The binder covers a mostly helical surface of EsmD3, a target from Actinomycetes. At its center, a short glycine-containing loop leads into a helix that begins with a serine and carries exposed leucine and methionine side chains. Arginines lie farther along that helix, and a neighboring helix adds a phenylalanine, a glutamate and a threonine.

The target sequence, which may be one domain of the protein: MADEPVSTSDQVRTAVAALIGTAPHDIPGDANLVFLGLGSLDVMRLSSRWRREGLPVEFEVLTADPTIDSWARHLDSLRPRSN

The starting design, a helical minibinder of 94 residues: SNLASGEVSALLKKIRKALLKLLPGDDLDDFKKDFKDLTKRVKKFMKALRAGKDVDKKEGRKLVSYFRAFAVDVKNDPEASEAVAKLIRAVRGE

Backbone model:
Amino acid sequence: MADEPVSTSDQVRTAVAALIGTAPHDIPGDANLVFLGLGSLDVMRLSSRWRREGLPVEFEVLTADPTIDSWARHLDSLRPRSN
Amino acid sequence: SNLASGEVSALLKKIRKALLKLLPGDDLDDFKKDFKDLTKRVKKFMKALRAGKDVDKKEGRKLVSYFRAFAVDVKNDPEASEAVAKLIRAVRGE
Repeated sequence: MADEPVSTSDQVRTAVAALIGTAPHDIPGDANLVFLGLGSLDVMRLSSRWRREGLPVEFEVLTADPTIDSWARHLDSLRPRSN
Repeated sequence: SNLASGEVSALLKKIRKALLKLLPGDDLDDFKKDFKDLTKRVKKFMKALRAGKDVDKKEGRKLVSYFRAFAVDVKNDPEASEAVAKLIRAVRGE
């Protein structure tokens, strides 16, 4: 086994940190990402990336509460769950 | 100040034009859809504001947050930056 499973929050955190230019663990899960410098094109790029990965994200949902916690919940709601 | 629907459209078009210059090719269709949906939200909010109706304060804060995200992207485009600033002031009723 090469790696442990990465949580959805950690996946979002890593992607956002790369765009903002900060360390992933320095971003609180409830921090407003736009206030931290995440631009609209950054949000669109993440949205498009996730859509290409098969997750039908809605840009409006991402902008309504732009936090790692909110985005992780949205992505999890779009994934099929294993039983 | 209260912006008319045509003024809202014109400001949003300036922002859209500036964002399109920055957008890599694969995202174009998604961008157009997302921006069209945003345009509808802004026009609905501004129509309510012009009519003197109670506006959803949470929606206003979300729109301002979204416009601030535009400001990050278009910071080097003075015309688009001015359009963003005008939309923020209008949503706040300033």

Structures and binding outcomes alike are computed predictions, not measurements. Each variant is made from the current lead, initially the starting design, and compared with it. A substitution is carried forward only if it improves predicted binding.

R41W replaces an arginine on the binder's second helix that rests against target E60. Compared with the current lead, the binder carrying R41W shows essentially no change in predicted affinity. The tryptophan finds no lasting partner, and the salt bridge between binder D30 and target R51 also disappears. Neither that bridge nor the contact with E60 seems to contribute much.

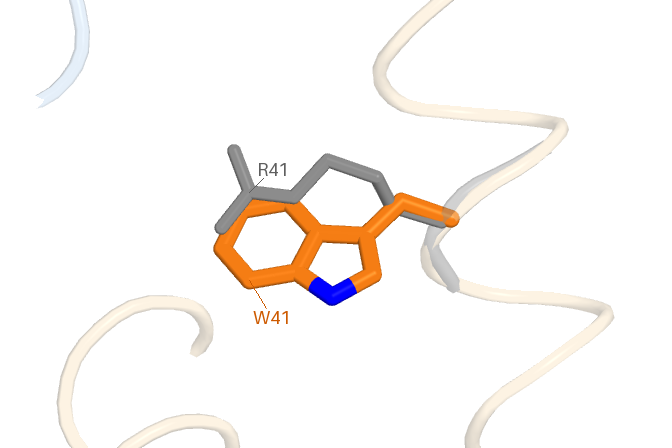
R41W, with the old binder laid onto the new pose, the old side chain gray and the new one orange; target residues, blue in close-ups, are too distant to appear here. Here and below, any dashes link polar atoms that lie close in one sampled model; the discussion ignores those that don't recur across predictions.

D30S shortens a second-helix aspartate that hydrogen-bonds to target S48 and forms a salt bridge with target R51. It would seem that D30S leaves predicted affinity where it was. The serine gives up both interactions and hydrogen-bonds to R51 instead, which suggests that this spot does not require a charge pair.

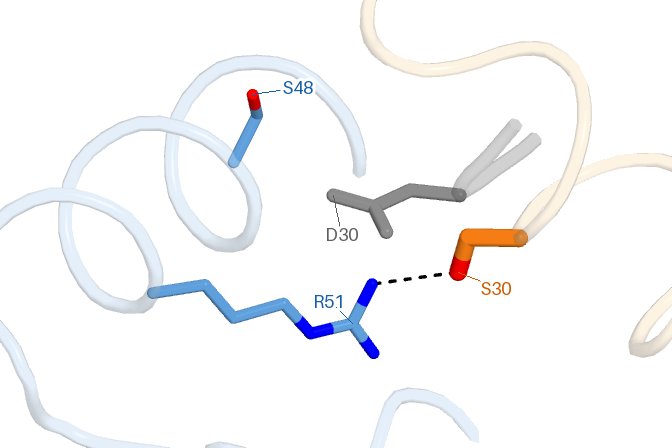
D30S beside target S48 and R51.

F31V puts a small, branched side chain in place of a second-helix phenylalanine that lies against target M44. What F31V produces in the prediction is weaker binding. The variant cannot be placed reliably on the target, so its contacts are unknown. Valine probably lacks the reach to cover the methionine, and it is also less at home in a helix.

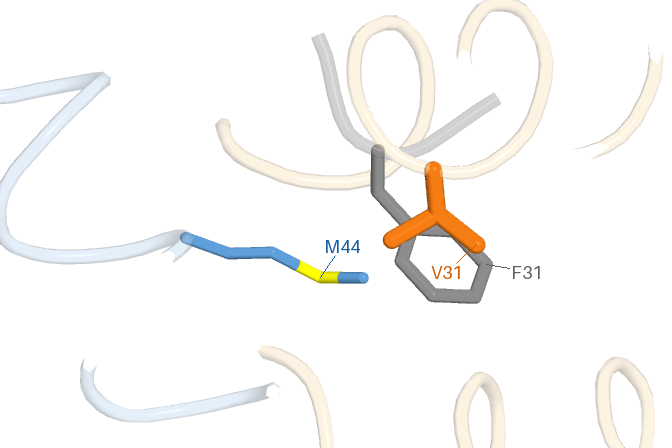
F31V with target M44.

L19Y alters a leucine on the binder's first helix that makes hydrophobic contact with target L41. The L19Y variant shows poorer predicted binding, and no dependable bound arrangement emerges. A likely explanation is that tyrosine's rigid ring and polar hydroxyl fit badly where one leucine meets another.

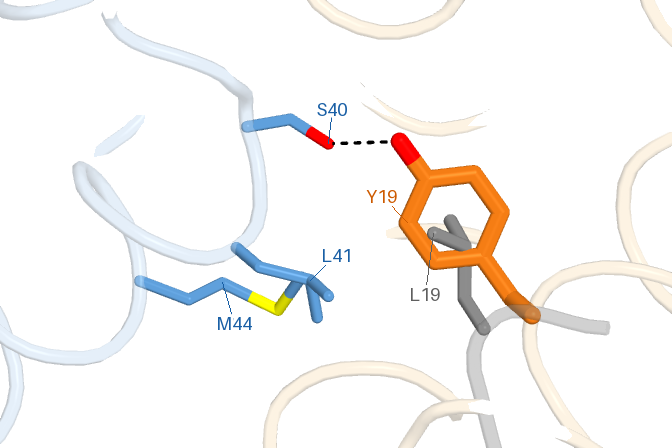
L19Y near target S40, L41 and M44.

The binder is changed by A69Q on its third helix, where alanine nestles against target V34, G39 and S40 and shares a backbone-to-backbone hydrogen bond with S40. What follows for modelled binding is no net effect. Glutamine keeps that bond and the contacts with V34 and S40, and it reaches target T63, hydrogen-bonding to its backbone. Elsewhere, binder V72 meets target L38, binder E59 approaches the like-charged target E60, and binder D34 loses its salt bridge to target R51. A flexible, neutral side chain apparently can be accommodated here.

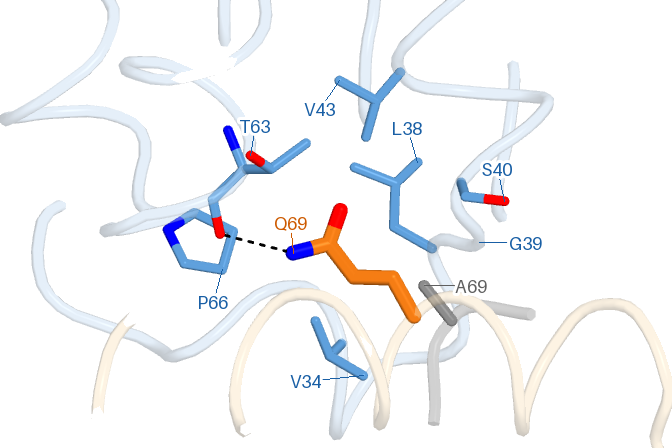
A69Q among target residues including V34, G39, S40 and T63.

D27H removes a binder loop aspartate that forms a salt bridge with target R52. If the binder takes on D27H, its engagement with the target is expected to be preserved. Histidine leans on target R45 instead, while binder A69 loses touch with target G39 and binder E59 nears target E60. The bridge to R52 looks dispensable, as charge pairs exposed to water often are.

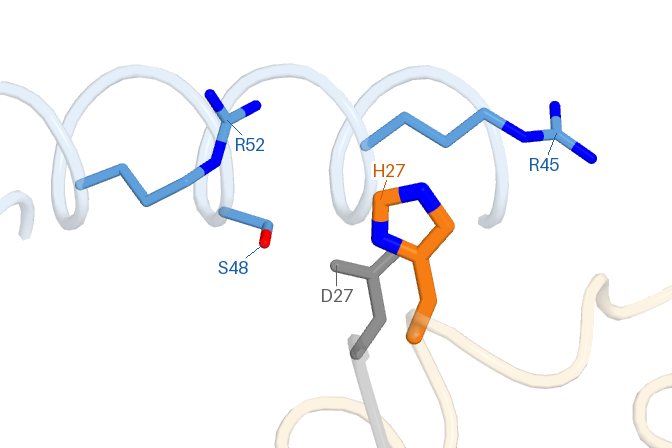
D27H alongside target R45, S48 and R52.

D73M replaces a third-helix aspartate that sits against target G39, S40 and L41, close to the like-charged D42. This aspartate hydrogen-bonds to the backbone of S40 and L41 and to the S40 side chain. Relative to the current lead, the binder carrying D73M shows a large loss of predicted affinity, and its position on the target becomes uncertain. The first turn of a helix exposes backbone NH groups and carries a partial positive charge. Aspartate probably caps the target helix there, which methionine is ill equipped to do.

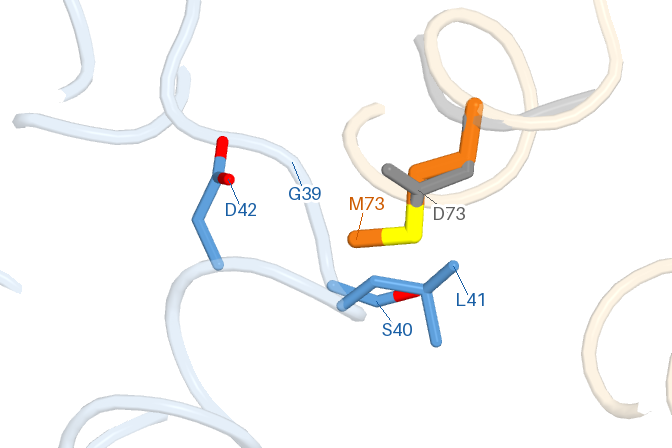
D73M laid onto the earlier design's pose, with target G39, S40, L41 and D42.

A69Y introduces an aromatic ring where the binder's alanine meets target V34, G39 and S40. It would seem that A69Y leaves computed affinity lower. The modelled complex is too uncertain to read contacts from. Since glutamine is tolerated, the likely difficulty is the ring's width and rigidity at a place where the two backbones run close together.

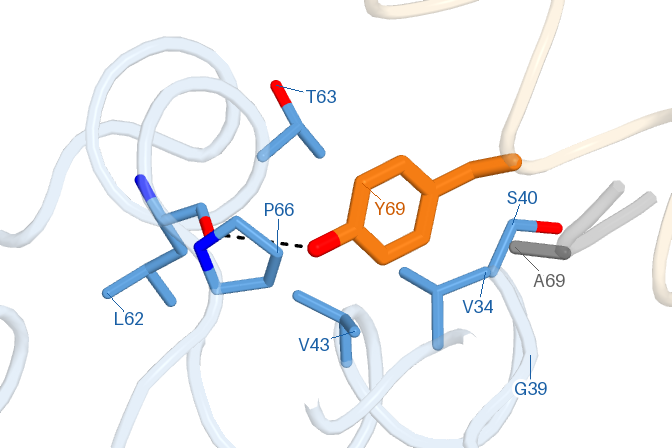
A69Y surrounded by target residues including V34, S40, V43 and T63.

R41Y exchanges the binder arginine next to target E60 for tyrosine. What R41Y produces is essentially unaltered binding in the prediction. Tyrosine only grazes E60, and binder A69 slips out of contact with target G39. As with tryptophan, an aromatic side chain seems to find little to use here.

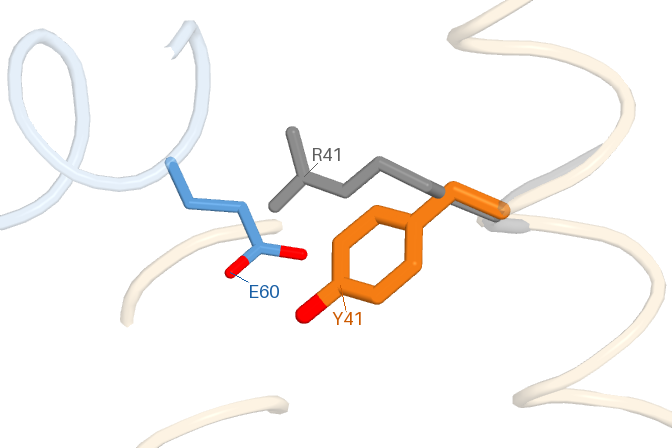
R41Y and target E60, with the old binder laid onto the new pose.

D73K reverses the charge of the binder aspartate that hydrogen-bonds to target S40 and L41 near D42. The D73K variant shows poorer predicted binding, with no trustworthy placement on the target. Lysine could in principle pair with D42, but its side chain cannot accept hydrogen bonds from backbone NH groups. Together with D73M, this suggests that capping the helix matters more than relieving the nearby repulsion.

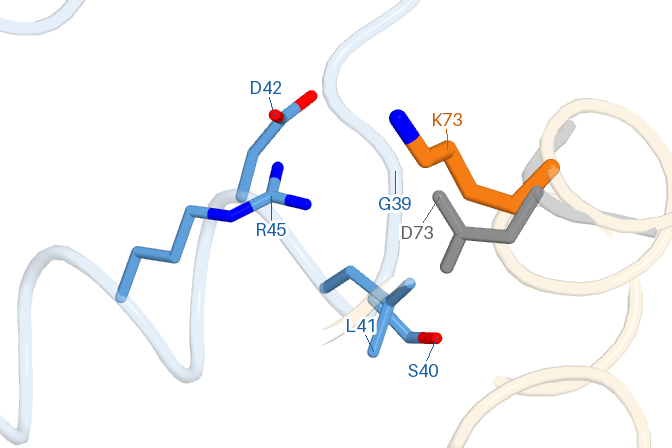
D73K laid onto the earlier design's pose, with target G39, S40, L41, D42 and R45.

The binder is changed by P24D, at a loop proline that just brushes target R45. For predicted binding, there is no net effect. Aspartate forms no stable contact despite the nearby arginine, although binder L23 settles against target L41. This part of the loop may be too peripheral to hold a useful salt bridge.

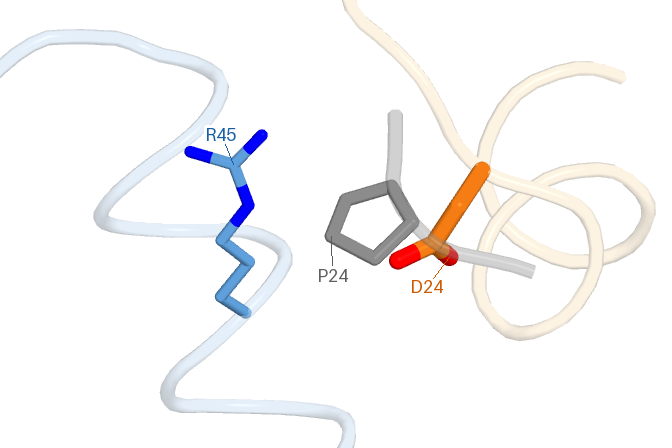
P24D with target R45.

R41Q takes the positive charge off the binder residue adjoining target E60 while keeping it polar. If the binder takes on R41Q, its modelled engagement will likely be preserved. Glutamine lies against E60 much as arginine does. With tryptophan and tyrosine also tolerated, side-chain identity appears to matter little at this position.

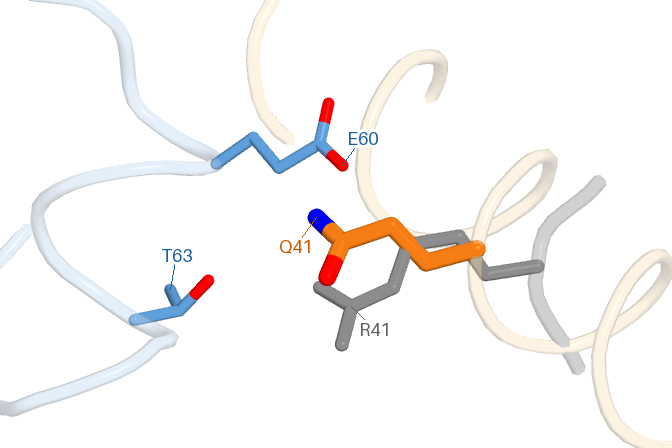
R41Q near target E60 and T63.

D27T places threonine at the binder loop position that pairs with target R52. Against the current lead, the binder carrying D27T shows no appreciable change in computed affinity. The salt bridge is gone, and threonine makes only glancing contact with target R45 and S48. This agrees with D27H in suggesting that the interface does not depend on this charge.

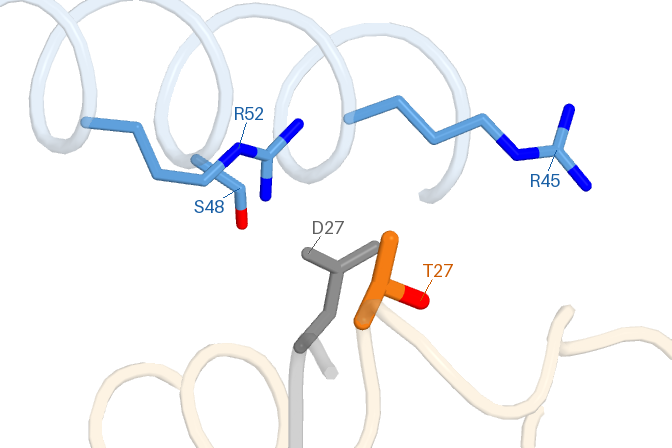
D27T beside target R45, S48 and R52.

L23F enlarges a binder loop leucine that scarcely reaches target L41. It would seem that L23F leaves predicted affinity about the same. Phenylalanine does fit against both L41 and M44 of the target, and the contacts do not explain why this added hydrophobic coverage brings no benefit.

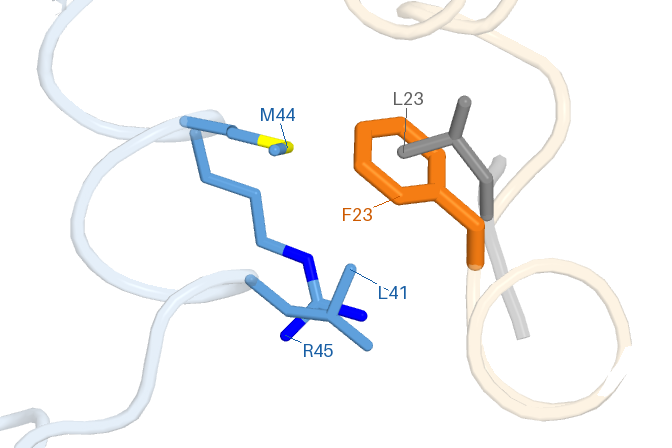
L23F with target L41, M44 and R45.

A69R puts a long, charged side chain in place of the binder alanine tucked against target V34, G39 and S40. What A69R produces is much weaker predicted binding, without a well-defined complex. Arginine is flexible like glutamine, but its greater length and the cost of burying its charge probably make it unsuitable for this confined, partly nonpolar site.

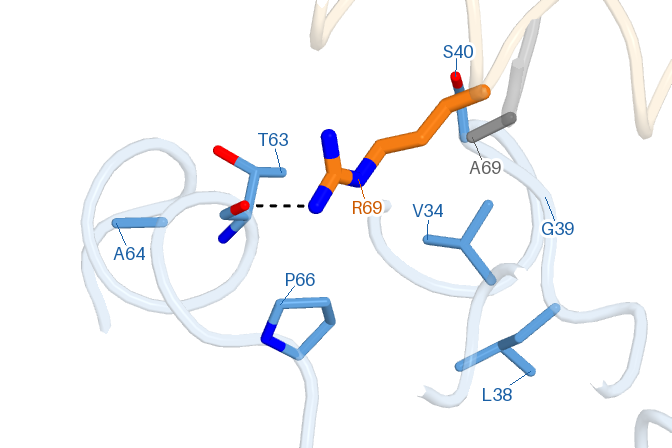
A69R among target residues including V34, L38, S40 and T63.

D34Q lengthens and neutralizes a second-helix aspartate that forms a salt bridge with target R51 and touches target F59. The D34Q variant shows far better predicted binding and becomes the current lead. Glutamine gives up the bridge and lies against both M44 and F59 of the target. Binder V72 also gains contact with target L38, binder A69 loses contact with target G39, and binder E59 moves near target E60. A plausible reading is that a carboxylate beside these hydrophobic residues loses more by shedding water than the salt bridge repays, whereas a neutral amide pays a smaller penalty.

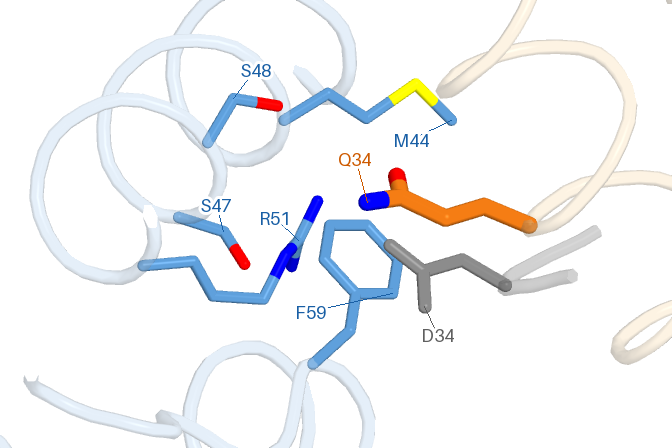
D34Q with target M44, S47, S48, R51 and F59.

The current lead is changed by Q34N, which trims a methylene from the glutamine touching target M44 and F59. What follows for computed binding is enhancement, and N34 is carried forward. Asparagine keeps the contact with F59 but no longer reaches M44. It is about the size of the original aspartate, so the advantage of both amides probably comes from removing the charge. The contacts do not show why the shorter amide does better.

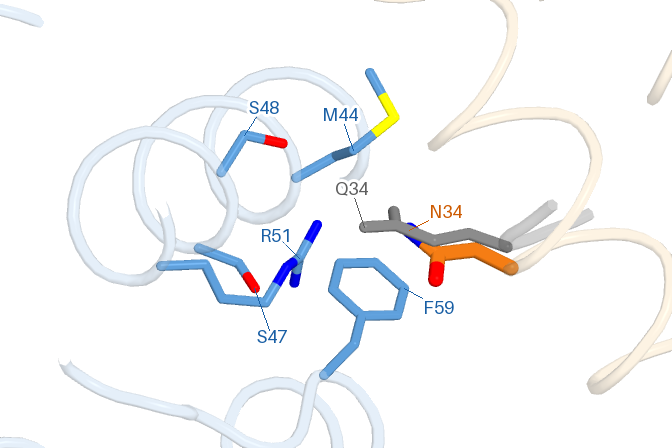
Q34N with target M44, S47, S48, R51 and F59.

F70I swaps a third-helix phenylalanine that rests on target S40 for a smaller aliphatic residue. If the binder takes on F70I, its engagement with the target is expected to be enhanced, and this variant becomes the current lead. Isoleucine only skims S40, and binder D73 is again close to target D42, as in the starting design. Neither change is an obvious gain. Removing the ring may let neighboring residues seat more comfortably around the serine, but that is conjecture.

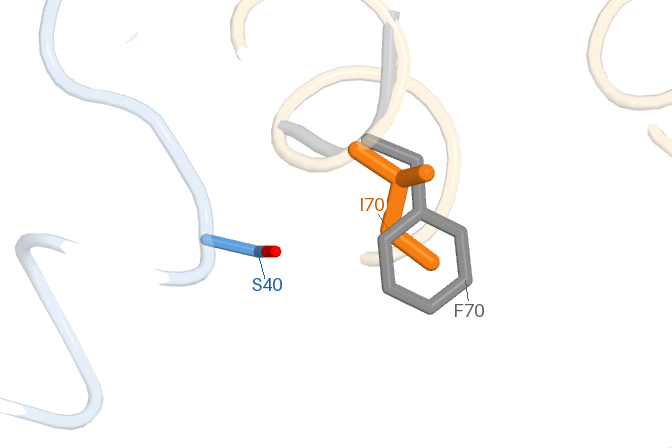
F70I beside target S40.

The best design overall is D34N+F70I relative to the starting design, and its predicted binding is far better than that of the start. Its sequence is: SNLASGEVSALLKKIRKALLKLLPGDDLDDFKKNFKDLTKRVKKFMKALRAGKDVDKKEGRKLVSYFRAIAVDVKNDPEASEAVAKLIRAVRGE

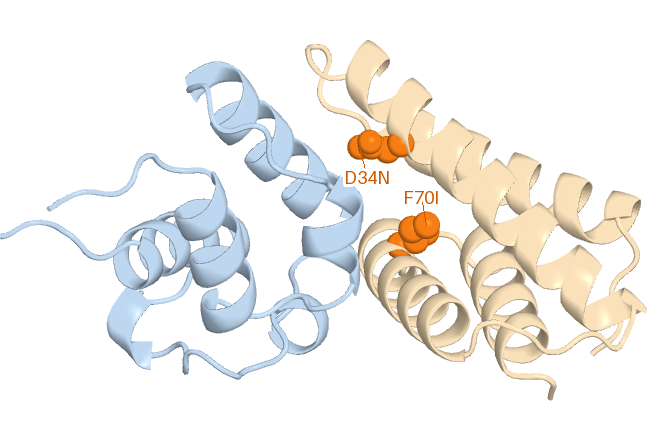
The whole final complex, with the target pale blue, the binder pale orange and the substituted side chains N34 and I70 as orange spheres.

Against EsmD3, the predictions favor a binder anchored where the target's G39 loop enters the helix at S40 and L41. Binder D73 supplies a short hydrogen-bond acceptor there and is worth keeping despite the nearby target D42, since both methionine and lysine lower predicted affinity. Binder position 69 makes a backbone hydrogen bond to target S40 and accepts alanine or glutamine, while tyrosine and especially arginine are disfavored. At binder position 70, isoleucine is preferred to phenylalanine. In the final model, binder V72 covers target G37, L38 and G39, and binder K62, S65 and Y66 together cover target F59, T63 and A64, though no variant tests these positions.

Over the hydrophobic patch formed by target L41, M44 and F59, the predictions favor uncharged side chains of suitable size. On the binder, that means leucine over tyrosine at 19, phenylalanine over valine at 31, and a neutral amide, preferably asparagine, at 34. Aspartate at 34 is best avoided even though it can pair with target R51. Binder positions 23, 24, 27, 30 and 41 tolerate the substitutions tried without gaining from them, so the computed interface appears to rely less on peripheral salt bridges than on capping the target helix and keeping charge off the hydrophobic surface beside it.